Side-chain choices in a minibinder against chorismate lyase

The binder covers a patch of chorismate lyase, from Pseudomonadota, made of a short helix and the loops on either side. The helix presents methionine, tyrosine and tryptophan, while the loops add leucine, phenylalanine, prolines and exposed backbone.

Target sequence: MRTKRIGKWLLEPELRMHLNNAEDLSWLLEDGSITQKISGMAIFQLEIIRDQLGLASMNEYWALGLFPQPVRVREVILSGNNQPMVYAKSIIPFSTSSKGYPELEKIGSKPLGDLIFTSDLFIKESRMFAPFIKHGDPSKVWGRRTNYSVQGYPFSIMEVFL

Starting binder sequence: NPFKDKLEAIHDEYVDLVASPKHHIRALKRVLKKKEKLYKDIKNGPDSDDPDERRLKIKMLLYLLAAMPYAKIEIAIRLARAGSPNDD

The binder has 88 residues. Its first helix lies along target Leu55 to Met58, and its third helix covers target Trp62 and the loop from Phe67 to Pro70. Every structure here is predicted, and every verdict on binding is computed from those structures rather than measured. Each candidate makes one mutation in the running best, which is initially the starting binder.

Problem: What happens when Lys59→Ala shortens a side chain in the binder's third helix?

Solution: Computed binding goes down, so lysine stays. Lys59 rests against target Trp62, whereas the alanine candidate cannot be placed on the target with confidence. Lysine's long hydrocarbon stem may cover the tryptophan ring in a way that a methyl group cannot.

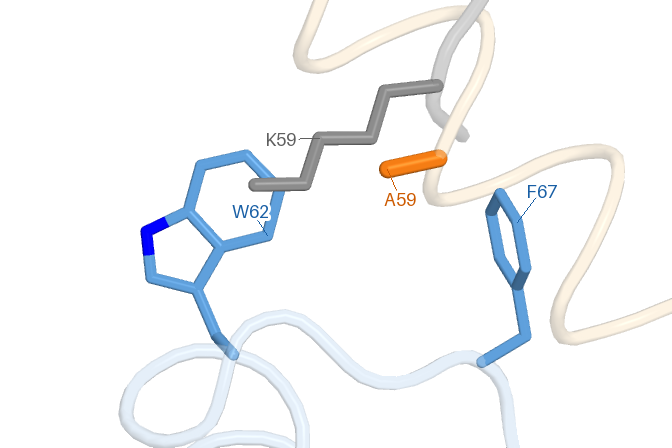
Lys59→Ala beside target Trp62 and Phe67, with the old side chain gray, the new one orange and target residues blue. In every panel, a dashed line is a polar contact in that particular model; the text goes by what most predictions agree on, which may be fewer bonds.

Problem: How does Leu62→Lys, which adds a positive charge to the third helix, affect the design?

Solution: The modelled interface improves, and this candidate becomes the running best. Both leucine and lysine lie against target Phe67, so the contacts do not explain the gain. Possibly lysine keeps the nonpolar contact through its stem while offering a charged tip to water.

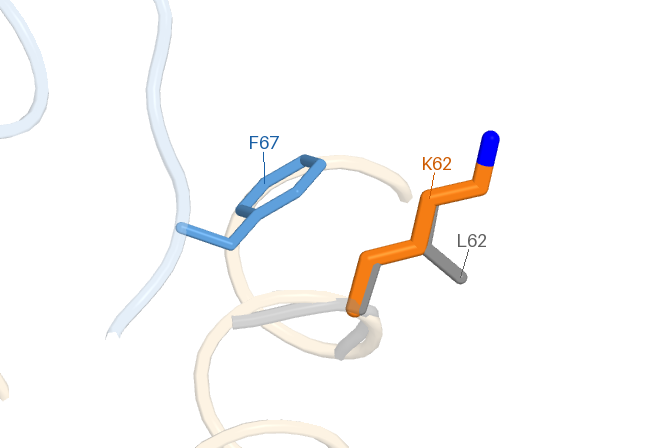
Leu62→Lys next to target Phe67.

Problem: Glu8→Lys reverses a charge in the first helix. What follows?

Solution: Predicted binding is weaker, and glutamate is kept. Either side chain touches target Met58. Since that contact survives, the cost may come from the reversed charge or the longer reach, though no charged partner on the target is evident.

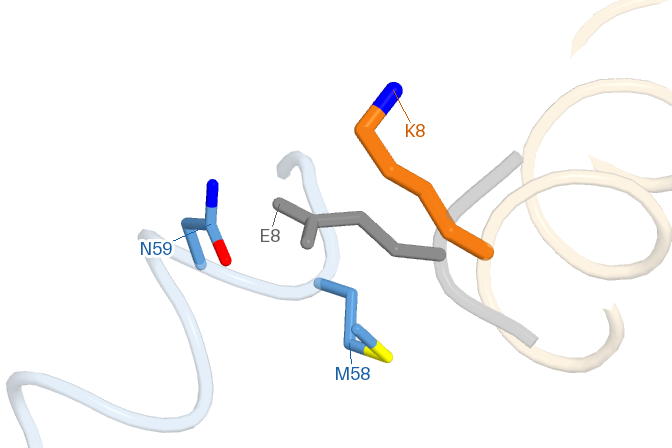
Glu8→Lys with target Met58 and Asn59.

Problem: What about Glu8→Asp, which keeps the charge on a shorter side chain?

Solution: This mutation is expected to hurt and is set aside. Asp8 still meets target Met58 and adds a hydrogen bond to target Trp62. Binder Asp12 and Tyr63 gain hydrogen bonds to the target backbone at Met58 and Leu66, respectively, and binder His11 reaches target Pro68. However, binder Lys4, Val18 and Tyr63 lose their respective contacts with target Met58, Leu55 and Tyr61. The new hydrogen bonds apparently do not repay the lost packing.

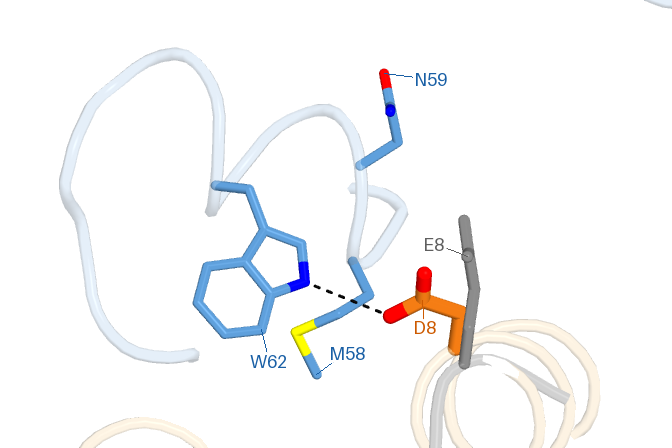
Glu8→Asp with target Met58, Asn59 and Trp62.

Problem: Ala67→Phe puts an aromatic ring on the third helix. How does the candidate fare?

Solution: Computed binding goes down sharply, so alanine remains. Ala67 sits against target Pro68, and with phenylalanine no reliable bound arrangement emerges. The helix probably approaches the proline too closely to leave room for a ring.

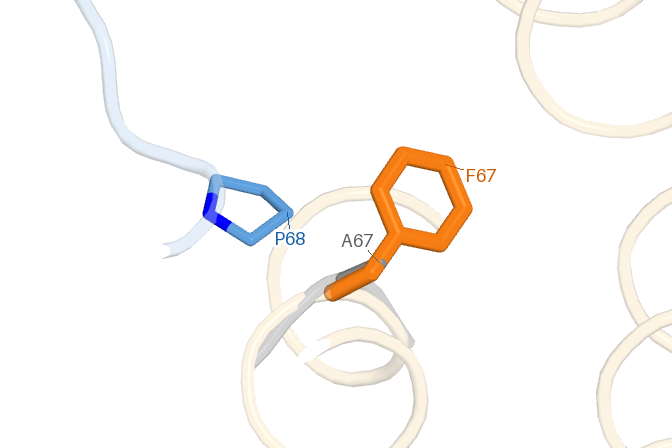
Ala67→Phe beside target Pro68.

Problem: What does Lys59→Asp, a short acid in place of a long base, do?

Solution: It is predicted to be severely damaging and is dropped. Where lysine leans on target Trp62, aspartate leaves the binder's position uncertain. An aromatic face tends to attract a cation, so a carboxylate with little hydrocarbon behind it is plausibly a poor substitute.

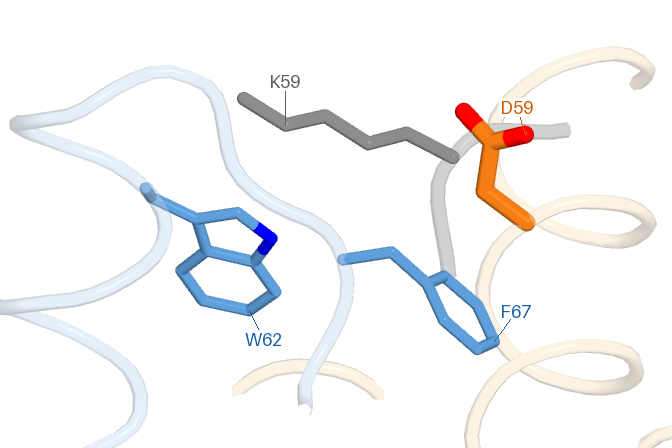
Lys59→Asp near target Trp62 and Phe67.

Problem: Suppose Glu8→Ile makes this first-helix position hydrophobic. Which way does the prediction move?

Solution: The modelled interface deteriorates greatly, and Glu8 stays. Isoleucine retains target Met58 and also reaches Trp62, but binder Lys4 loses target Met58 and binder His11 loses target Tyr61. Taken with the lysine and aspartate results, this suggests that glutamate's length and charge both matter.

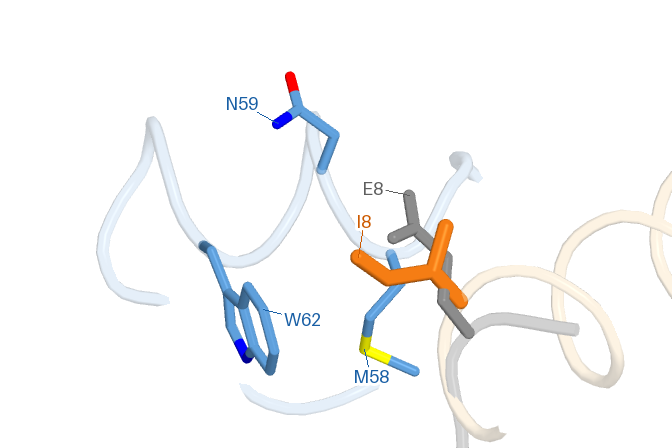
Glu8→Ile alongside target Met58, Asn59 and Trp62.

Problem: Lys59→Ile trades a charged chain for a branched, nonpolar one. What is the effect?

Solution: Predicted binding is much weaker, leaving the running best unchanged. The model gives no trustworthy placement, so it cannot show whether isoleucine takes over lysine's contact with target Trp62. Hydrocarbon alone seems insufficient without lysine's reach or positive charge.

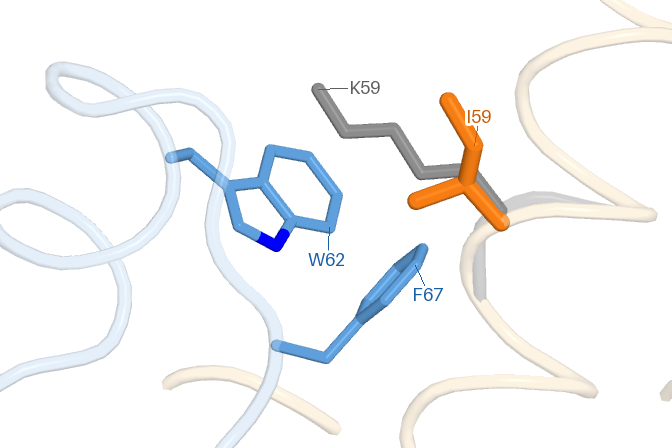
Lys59→Ile laid onto the earlier design's pose, with target Trp62 and Phe67.

Problem: How does the design respond to Tyr63→Arg in the third helix?

Solution: The mutation is expected to hurt badly and is not kept. Tyr63 nestles among target Met58, Tyr61, Trp62, Phe67 and Pro68, while the arginine candidate has no dependable docking. This largely nonpolar hollow probably suits a flat ring much better than a flexible, charged chain.

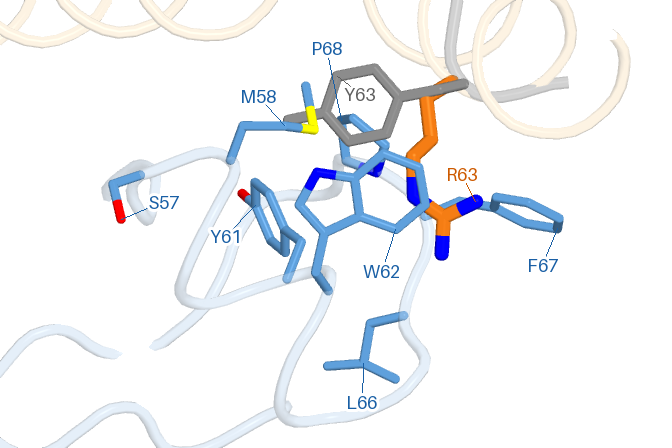
Tyr63→Arg among target residues including Met58, Tyr61, Trp62, Phe67 and Pro68.

Problem: What comes of Asp12→Met, a longer, uncharged side chain in the first helix?

Solution: Computed binding drops steeply, and aspartate is retained. Asp12 only grazes target Ser57 and Met58, yet with methionine the model no longer settles on a convincing complex. Such light contacts do not explain so large a loss.

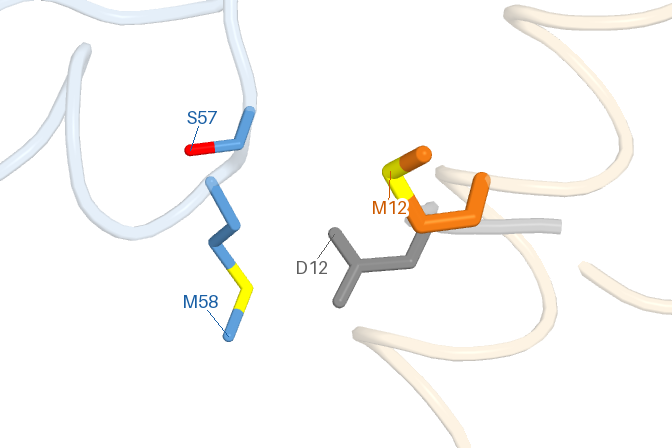
Asp12→Met near target Ser57 and Met58.

Problem: His11→Ile exchanges a polar ring in the first helix for an aliphatic group. Does it help or hurt?

Solution: It is predicted to be highly damaging, so histidine stays. His11 forms a hydrogen bond with the backbone of target Ala56 and lies against Ser57, Met58 and Tyr61. Isoleucine's side chain cannot make that bond, which may be part of why this candidate's placement is unreliable.

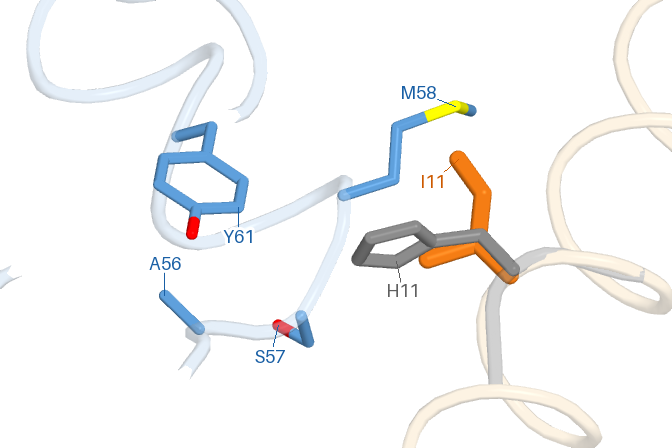
His11→Ile laid onto the earlier design's pose, with target Ala56, Ser57, Met58 and Tyr61.

Problem: Tyr63→Phe removes a hydroxyl group. What does that change?

Solution: Predicted binding is stronger, and Phe63 joins Lys62 in the running best. The ring keeps the same target neighbours: Met58, Tyr61, Trp62, Phe67 and Pro68. The gain comes even though binder Lys4 loses target Trp62 and binder His11 loses target Tyr61. A likely reading, consistent with the arginine result, is that the hollow favors a ring with no polar group to bury.

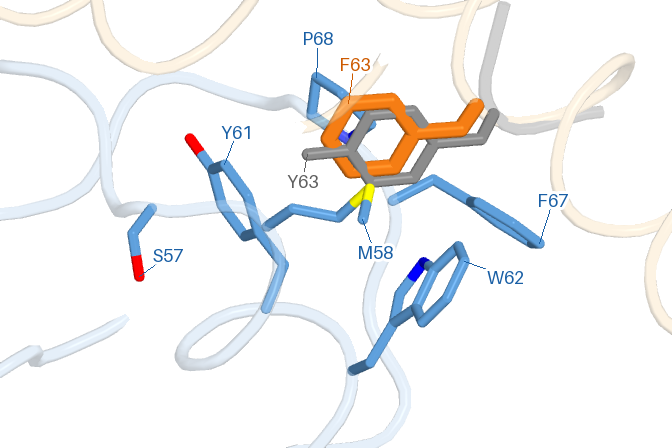
Tyr63→Phe with target Ser57, Met58, Tyr61, Trp62, Phe67 and Pro68.

Problem: Where does His11→Val, with its small branched side chain, leave the design?

Solution: The modelled interface deteriorates markedly, and the mutation is discarded. Histidine bonds to the target backbone at Ala56 and touches Ser57 and Met58, but with valine the bound arrangement is in doubt. Like isoleucine, valine lacks a hydrogen-bonding side chain, and its branching near the backbone may also disfavor the helix.

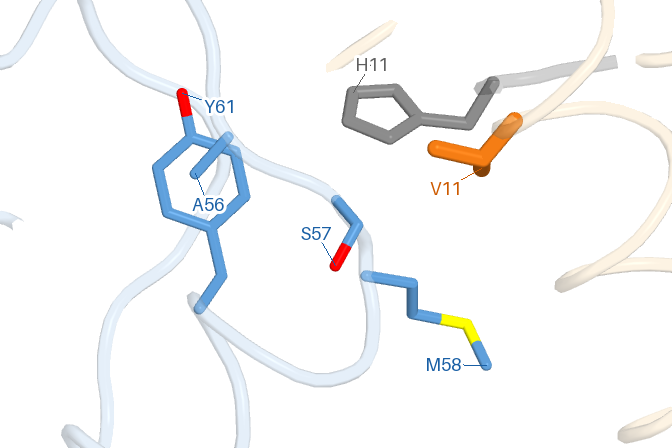
His11→Val beside target Ala56, Ser57, Met58 and Tyr61.

Problem: Lys59→Glu introduces an acid one carbon longer than aspartate. What is the result?

Solution: Computed binding goes far down, so Lys59 is carried on. Glutamate merely brushes target Trp62 and Phe67, where lysine packs against Trp62. All the replacements tried here point toward a need for both length and positive charge.

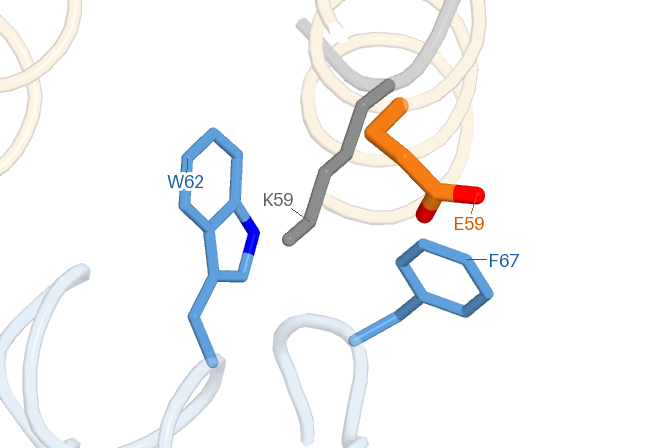
Lys59→Glu with target Trp62 and Phe67.

Problem: Farther along the third helix, what does Tyr70→Leu bring?

Solution: This mutation is predicted to be advantageous and enters the running best. Leucine touches target Pro68, Gln69 and Pro70, just as tyrosine does. The unchanged partners leave the cause open, though a compact nonpolar group may fit this proline-rich loop more comfortably.

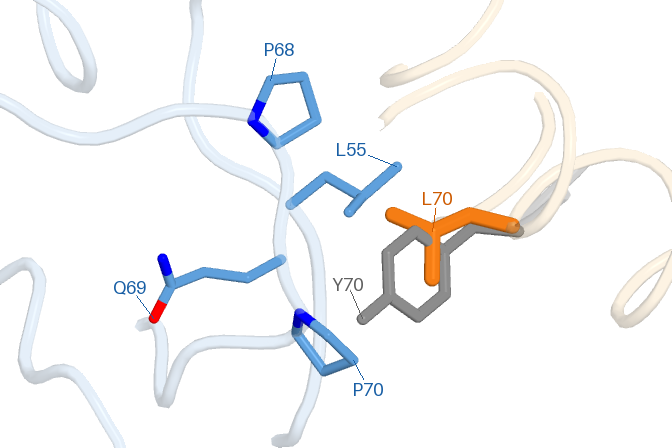
Tyr70→Leu with target Leu55, Pro68, Gln69 and Pro70.

Problem: His11→Met supplies a flexible, unbranched side chain. How does it compare?

Solution: Predicted binding is weaker, and His11 remains. Methionine holds on to target Met58 but gives up Ser57 and the hydrogen bond to the Ala56 backbone. A new contact between binder Met60 and target Trp62 does not make up the difference. None of the replacements tried at position 11 can form histidine's bond, which suggests that it matters.

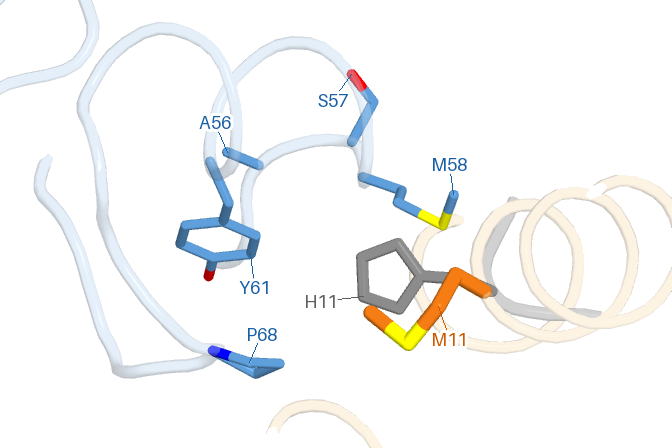
His11→Met among target Ala56, Ser57, Met58, Tyr61 and Pro68.

Problem: What happens with Tyr14→Gln, an amide in place of a ring in the first helix?

Solution: Computed binding goes up, and Gln14 is adopted. Both residues rest on target Leu55, so the contacts offer no clear reason. Perhaps glutamine's methylene groups suffice for the leucine while its amide faces water.

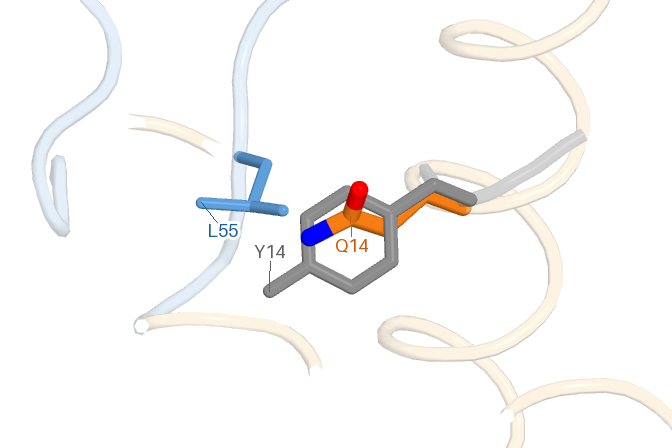
Tyr14→Gln next to target Leu55.

The best design overall combines Tyr14→Gln, Leu62→Lys, Tyr63→Phe and Tyr70→Leu. Its predicted binding is much stronger than that of the start, and its interface is modelled with confidence.

Final binder sequence: NPFKDKLEAIHDEQVDLVASPKHHIRALKRVLKKKEKLYKDIKNGPDSDDPDERRLKIKMLKFLLAAMPLAKIEIAIRLARAGSPNDD

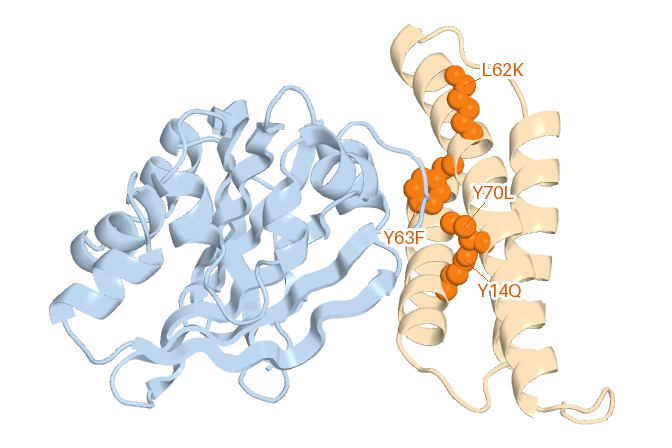
The whole final complex, with the target pale blue, the binder pale orange and side chains that differ from the start as orange spheres.

What does this target want from a binder? On the third helix, the predictions favor phenylalanine at position 63, seated among target Met58, Tyr61, Trp62, Phe67 and Pro68. They favor lysines at binder positions 59 and 62, against target Trp62 and Phe67 respectively, a small alanine at 67 against target Pro68, and leucine at 70 along target Pro68 to Pro70.

On the first helix, they favor His11 bonded to the backbone of target Ala56, Glu8 alongside binder Lys4 and Leu7 on target Met58, and Gln14 alongside binder Val15 and Val18 on target Leu55. They disfavor a bulky ring at binder position 67, arginine at 63, acidic or shorter nonpolar residues at 59, nonpolar residues at 11, methionine in place of Asp12, and lysine, aspartate or isoleucine in place of Glu8, even when the replacement makes new contacts.